Refining a nanobody against an acyl carrier protein

The surface this nanobody covers is a patch of short helices and connecting loops, part hydrophobic and part polar, on the meromycolate extension acyl carrier protein from Alphaproteobacteria. All structures and binding effects here come from computer prediction, not laboratory measurement.

Target sequence: MTREAIFNDLNEIFADVLDLGDLSLTEATIADDVEEWDSLSHIRLVVSIEQHYGFKFTTAEIEALKSVGDLVDCIQKKTG

Starting nanobody: EVQLVESGGGLVQPGGSLRLSCTASGMPYIPLEMGWYRQAPGNQRELAATIDLDGNTNYADSVKGRFTISRDKNTVYLQMNSLKPEDTAVYYCHLRAAFLTRGPPHYWGQGTQVTVSS

The two are predicted to dock like this:
Amino acid sequence: MTREAIFNDLNEIFADVLDLGDLSLTEATIADDVEEWDSLSHIRLVVSIEQHYGFKFTTAEIEALKSVGDLVDCIQKKTG
Amino acid sequence: EVQLVESGGGLVQPGGSLRLSCTASGMPYIPLEMGWYRQAPGNQRELAATIDLDGNTNYADSVKGRFTISRDKNTVYLQMNSLKPEDTAVYYCHLRAAFLTRGPPHYWGQGTQVTVSS
């Protein structure tokens, strides 16, 4: 998948899980940039991404995700 | 606010058992690894047991075979069997988290006292 397609998917997933009307993620976005974030939203985001793309994250993959850009890279690798 | 709520400590006779639990709440991150560290008076805090998301465990040699760590989502349990006076310590819940963070944050509980005495 293209990075643009993945960003579009993630914008929709994150906005839905966080109950926001609109959200524009960037390569540099991290969890601390979104004040509505909590542990339940965090778990729902991961589960929603896994269900949308049909894969599971490993512990090592999650630990390596330092920004949304890393998340997009990981999704490209796993869906590629 | 991130909170680690510990329970299950207390006084027990040698050879007895205790079960510690710790529940993590209020965090924006995924709990990658949860576990227990312990500190006896006059000693440094040392690892007792850890468990990660994949179920991989790590035990200190001094507790291997007697302690069993397990995890259910954001709650970690430590079953402590065949307790010895040397196990007397404050047991601290520990959490290493991640997901869209530049450095993985670490969180500690306030500690629960385990005393093994006749």

Residues are numbered sequentially along each chain, not by an antibody scheme. Each trial alters the incumbent, the best design so far, and its changes carry forward only if it becomes the new incumbent.

1. Is this binder improved by Y29T in CDR1? It appears not; predicted binding worsens. The binder's Y29 lies against target A31 and H42 and hydrogen-bonds to target D32. Threonine lacks that reach, which may matter here, but the variant cannot be placed reliably enough to tell.

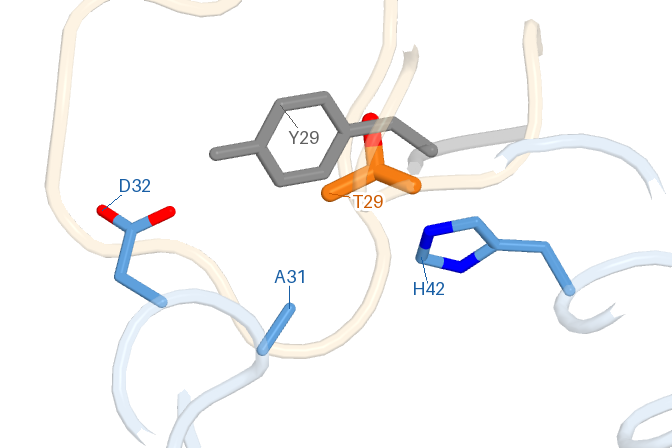
Y29T beside target A31, D32 and H42, with the old side chain gray, the new one orange and target residues blue. Only one of the repeated predictions is pictured each time, with dashes for its possible hydrogen bonds; only those that persist from model to model count as bonds in the text.

2. Do L32I in CDR1 and R102P in CDR3 do anything to binding? Yes, they are predicted to strengthen it, giving a new incumbent. Where leucine touches target T59, I62 and E63, isoleucine touches only E63. Proline keeps arginine's contact with target I30, and binder L100 gains contact with target A31. Proline may stiffen the loop helpfully, though neither change is tested alone.

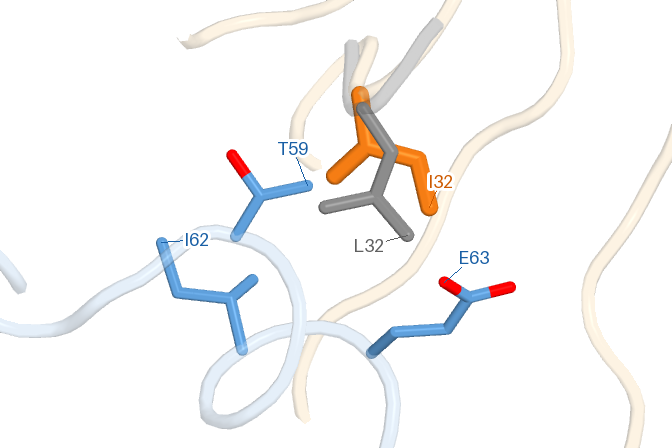
L32I beside target T59, I62 and E63.

3. Do R96Y and F99W, both in CDR3, make the binder stick better? No, predicted binding is far worse, and no reliable complex emerges. Tyrosine cannot reproduce R96's salt bridge to target E63, and tryptophan may be too bulky for F99's place among target H42, V46, I62 and L65. Either could be responsible.

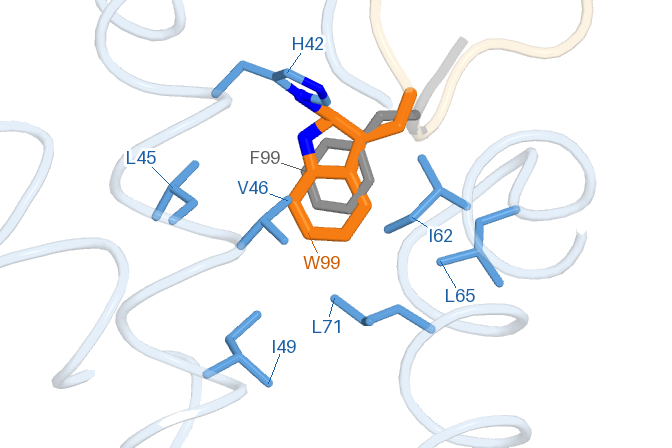
F99W among target H42, L45, V46, I49, I62, L65 and L71.

4. What is the verdict on G103E in CDR3? Favorable: predicted binding improves, and this becomes the incumbent. Neither glycine nor glutamate touches the target consistently, so contacts do not explain the gain. Replacing a flexible glycine might steady the loop.

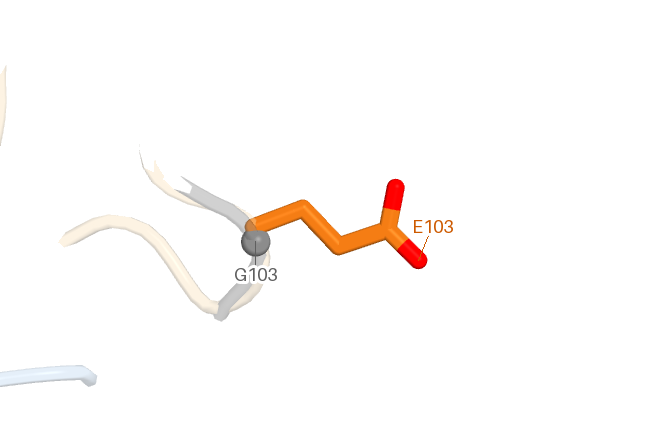
G103E, with no target residue close enough to be drawn.

5. Does the variant with Y29T and P102F represent an improvement? No, it is a large predicted regression. In the incumbent, Y29 hydrogen-bonds to target D32 and, through backbone, to H42, while P102 rests against target I30. The variant's placement is uncertain, so the damage cannot be traced to either site.

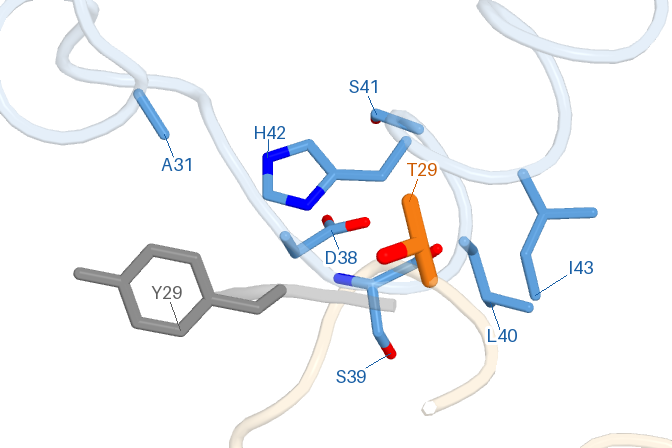
Y29T, laid onto the earlier design's pose, near target A31, D38, S39 and H42.

6. Do M27L in CDR1 and D54K in CDR2 bring stronger binding? No; predicted binding roughly matches the incumbent's. Leucine keeps the backbone-to-backbone hydrogen bond with target S39 but loses another bond to it. Lysine trades aspartate's hydrogen bonds with target T59 for one to the backbone of target F57 and contact with T58. The new contacts may offset the losses.

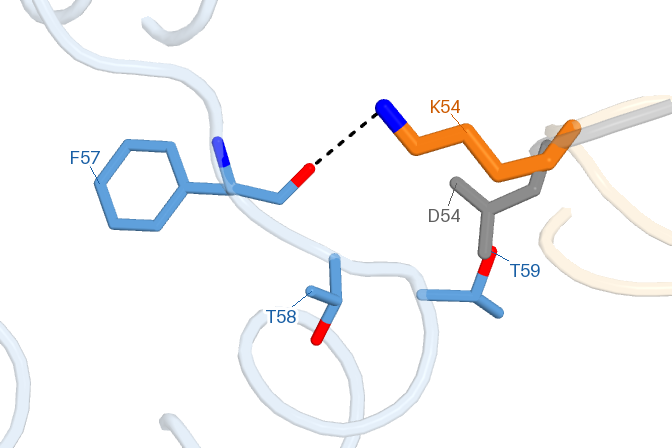
D54K beside target F57, T58 and T59.

7. Is the present incumbent improved by Y29T alone? It appears not; predicted binding hardly changes. The hydrogen bonds to target D32 and H42 disappear, threonine only grazes target S39 and H42, and binder P28 loses a backbone hydrogen bond to target W37. Those bonds seem dispensable here, although the same change hurt the starting design.

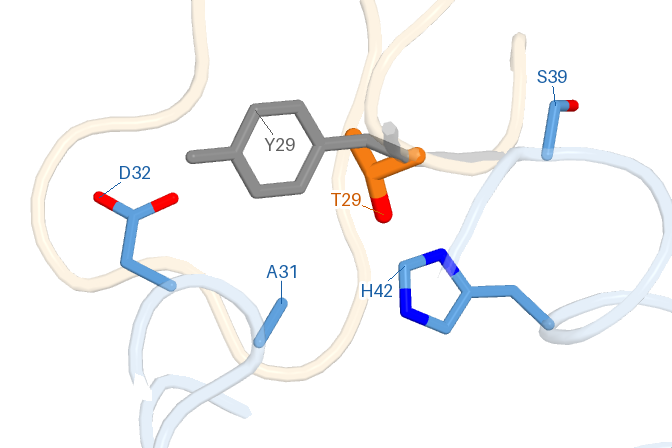
Y29T near target A31, D32, S39 and H42.

8. Do L53R in CDR2 and F99Y affect binding? Yes, they are predicted to weaken it greatly, leaving no dependable binding arrangement. L53 only brushes target T59 and I62, whereas F99 nestles among target W37, H42, V46, I62 and L65. Burying a hydroxyl in that largely nonpolar pocket could be costly, though the arginine may contribute.

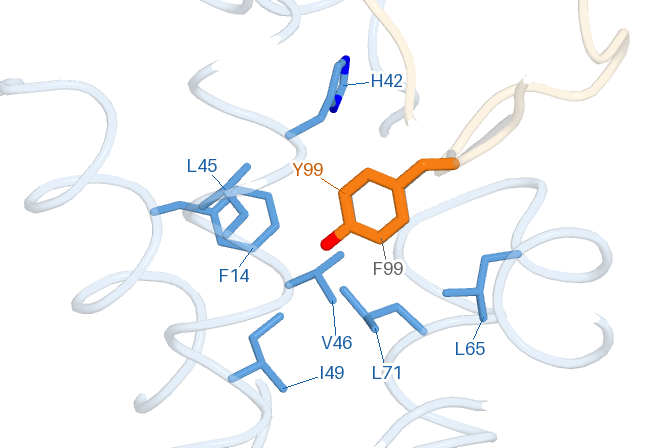
F99Y among target F14, H42, L45, V46, I49, L65 and L71.

9. Does pairing F99Y with P102E make the binder stick better? No, predicted binding is again far worse, with no trustworthy placement. The hydroxyl returns to the pocket position, and a charge replaces the proline beside hydrophobic target I30. Tyrosine is common to this trial and the previous one, which casts suspicion on it without isolating it.

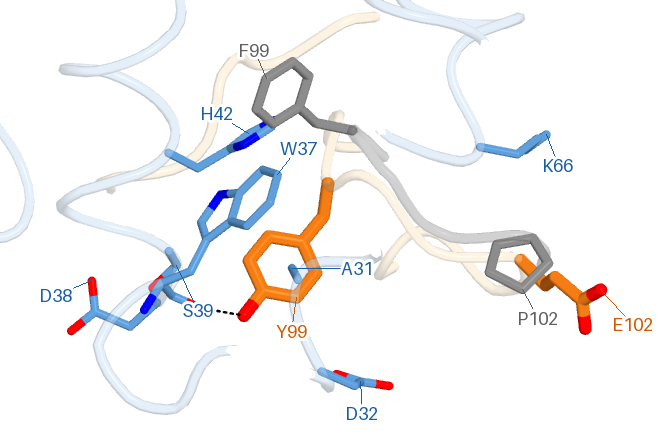
F99Y and P102E, with target A31, D32, W37, D38, S39, H42 and K66.

10. What is the verdict on I30V in CDR1 with P105L in CDR3? Favorable: the model expects better binding, and both join the incumbent. The smaller valine keeps target H42 and I62 but loses V46, while position 105 has no lasting target contact either way. Binder P104 takes over from A98 against target E63, and binder T101 loses a backbone hydrogen bond to target K66. CDR3 seems to resettle, but the contacts leave the gain unexplained.

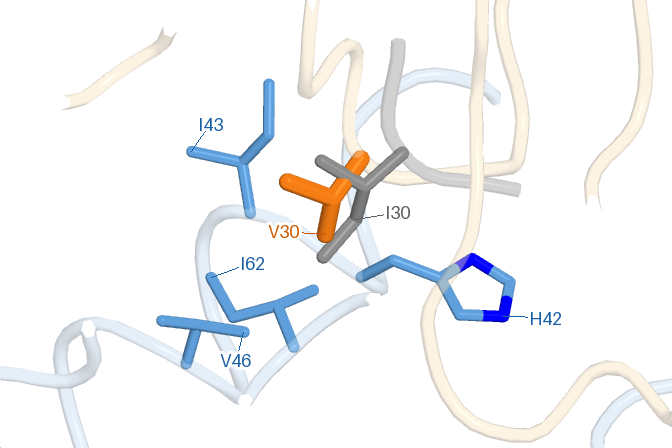
I30V beside target H42, I43, V46 and I62.

11. Does the L53D variant represent an improvement? No, it is a predicted regression. L53 now makes a backbone hydrogen bond to target T59, which aspartate scarcely reaches. Binder I32 gains contact with T59, but binder D52 loses it and D54 loses target T58. Another negative charge between these aspartates may unsettle CDR2.

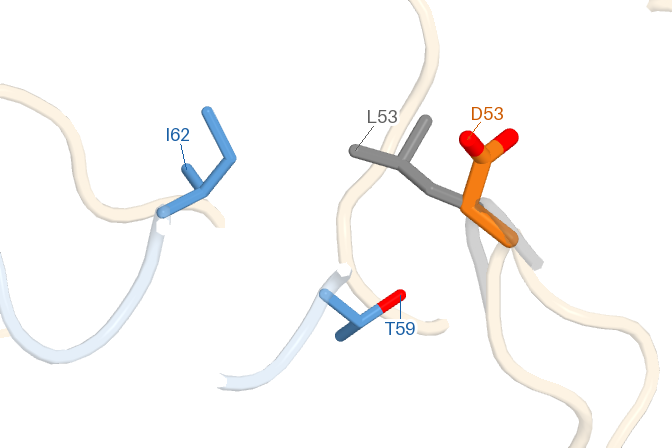
L53D near target T59 and I62.

12. Do L53I and F99L bring stronger binding? No, predicted binding weakens sharply. Isoleucine touches target T59, but the backbone hydrogen bonds from binder positions 53 and 54 to it vanish. Leucine at 99 retains target H42, V46 and L65 while losing L45, I62 and L71. An underfilled pocket is a plausible cause, alongside the loosened CDR2.

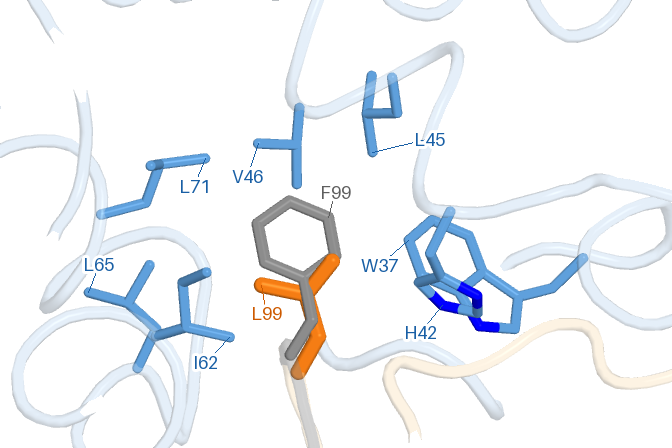
F99L among target W37, H42, L45, V46, I62, L65 and L71.

13. Is the binder improved by D52S in CDR2 and L100T in CDR3? It appears not; predicted binding is far worse, and the complex is unresolved. D52 touches target T59. L100 fits among target F14, I30, A31, S67, V68 and L71, with its backbone hydrogen-bonded to those of A31 and L65. Short, polar threonine probably fills that space poorly, though serine's share is unknown.

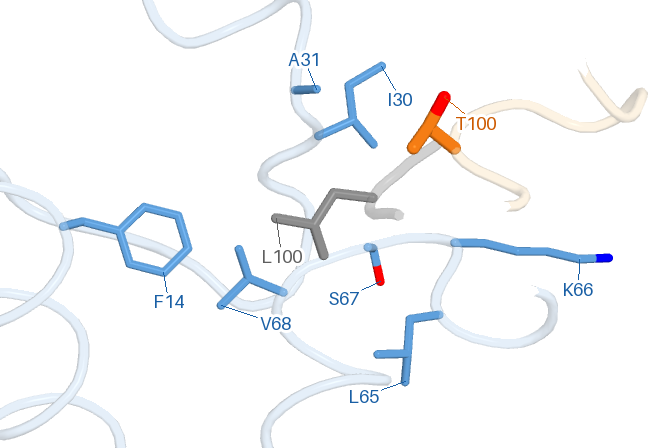
L100T, laid onto the earlier design's pose, near target F14, I30, A31, L65 and V68.

14. Do I32L and P102K do anything to binding? Yes, they are predicted to weaken it. Leucine adds target T59 to isoleucine's contacts with I62 and E63, and lysine still touches target I30, so lost contacts are not the explanation. The pair nearly reverses trial 2, suggesting that isoleucine, proline or both help shape the loops.

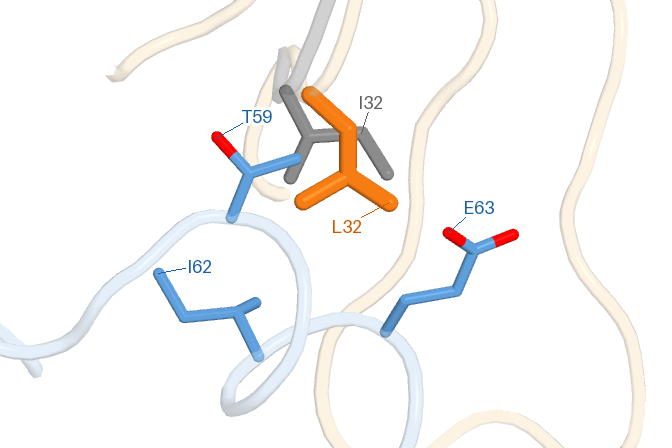
I32L beside target T59, I62 and E63.

15. Do G26Y in CDR1 and P102M make the binder stick better? No, they make predicted binding worse. Tyrosine, like glycine, only skims target S39. Methionine swaps proline's firm contact with target I30 for glancing ones with I30 and K66, while binder L53 gains contact with target T59. Losing proline's rigidity or glycine's backbone freedom could be the cost.

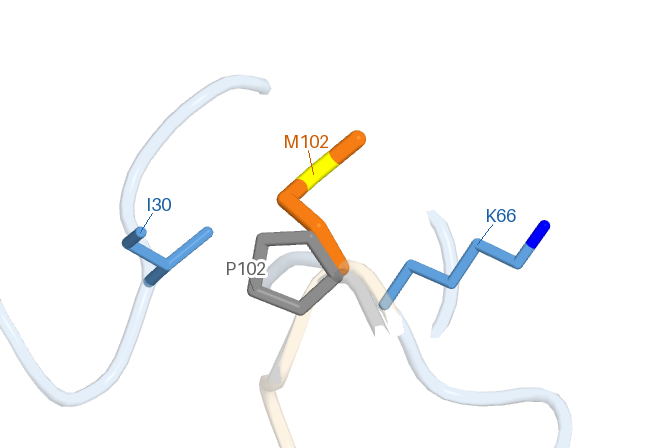
P102M near target I30 and K66.

16. What is the verdict on I32L with L105P? Unfavorable, with weaker predicted binding. Both restore starting residues. Leucine again adds contact with target T59, position 105 stays off the target, and binder P104 loses target E63. Position 105 may act through its neighbor, but I32L could equally be at fault.

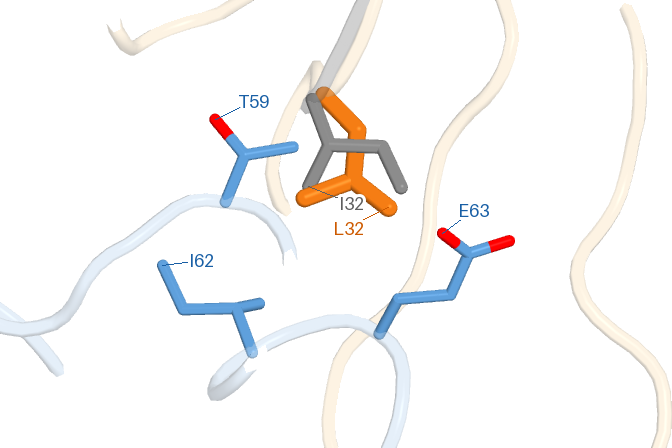
I32L near target T59, I62 and E63.

17. Does combining Y29T with P104T in CDR3 represent an improvement? Yes, a predicted improvement and a new incumbent. T29 gives up tyrosine's side-chain contacts, including the bond to target D32, and makes a backbone hydrogen bond to target H42. T104 keeps proline's contact with target E63 and adds a hydrogen bond to it. Binder I32 gains target T59 and A98 regains E63, while V30 loses target I62. Since Y29T has not helped before, the bond to E63 is an appealing explanation, though it is not isolated.

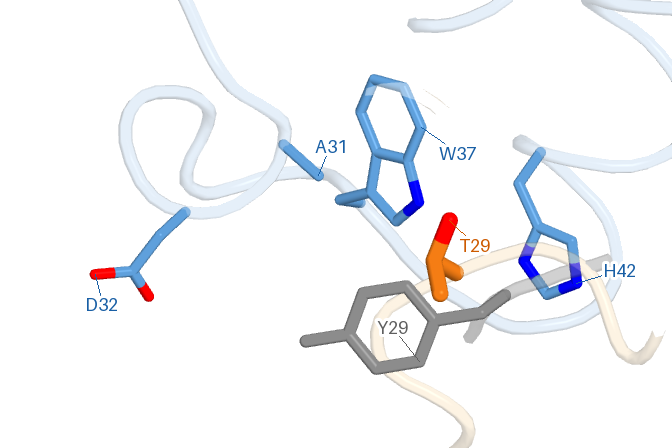
Y29T near target A31, D32, W37 and H42.

18. Do D54I and L100A bring stronger binding? No, predicted binding falls far below the incumbent's, without a credible docking position. Isoleucine cannot supply D54's side-chain hydrogen bonding to target T59, and alanine would leave L100's pocket by target F14, W37, V68 and L71 largely empty. Position 54 tolerated lysine in trial 6, so the alanine is the likelier cause.

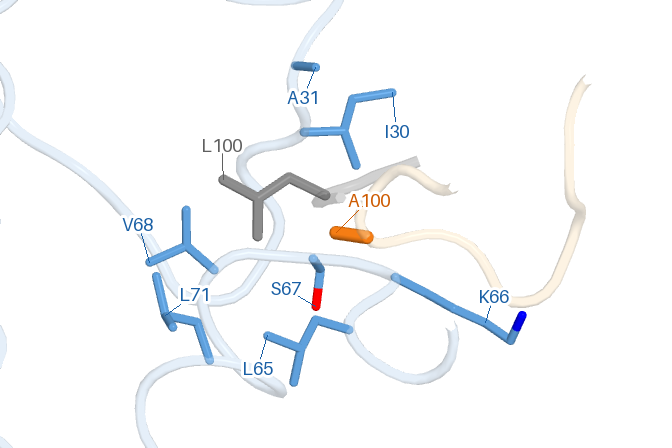
L100A, laid onto the earlier design's pose, near target I30, A31, L65, V68 and L71.

19. Is the binder improved by D54N and F99I? It appears not; predicted binding worsens greatly, and the placement is unreliable. Asparagine could in principle still hydrogen-bond to target T59. Branched isoleucine is a poorer stand-in for the flat ring among target W37, L45, V46, I62, L65 and L71, so it is the stronger suspect.

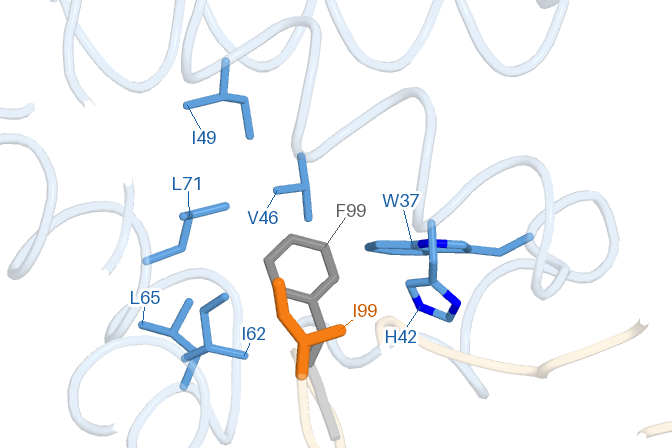
F99I among target W37, H42, V46, I49, I62, L65 and L71.

The best design comes from trial 17 and carries Y29T, I30V, L32I, R102P, G103E, P104T and P105L. It is predicted to bind far better than the start, with a confidently modelled interface.

Final nanobody: EVQLVESGGGLVQPGGSLRLSCTASGMPTVPIEMGWYRQAPGNQRELAATIDLDGNTNYADSVKGRFTISRDKNTVYLQMNSLKPEDTAVYYCHLRAAFLTPETLHYWGQGTQVTVSS

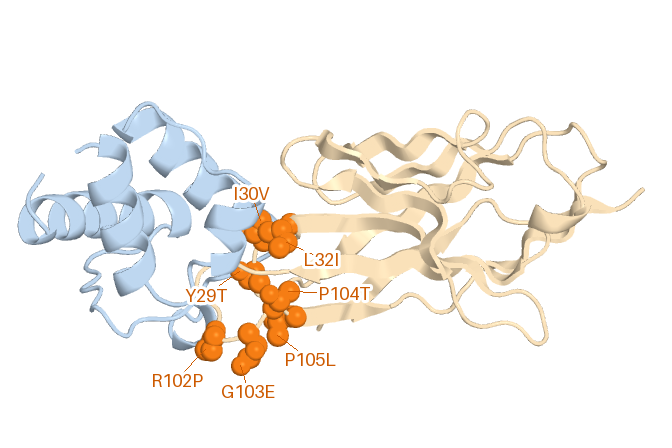
The whole final complex, with the target pale blue, the binder pale orange and side chains that differ from the start as orange spheres.

What does this target want from a binder? Above all, the predictions favor hydrophobic anchors at the tip of CDR3: phenylalanine at 99 against target L45, V46, I62 and L65, and leucine at 100 against target F14, I30, V68 and L71, its backbone bonded to target A31 and L65. Every variant that alters either anchor fares far worse, though always with a second change present.

Around these anchors, the favored design meets target E63 with a salt bridge from R96 and a hydrogen bond from T104, and holds target T59 with D52, L53 and D54. CDR1 offers backbone hydrogen bonds to target W37 and H42, so it need not be bulky. The predictions also favor I32, P102, E103 and L105, perhaps for loop shape, though only E103 is tested alone. They argue against resizing the anchors or making them polar, putting aspartate at 53, replacing P102, and assuming that more contacts mean a better design.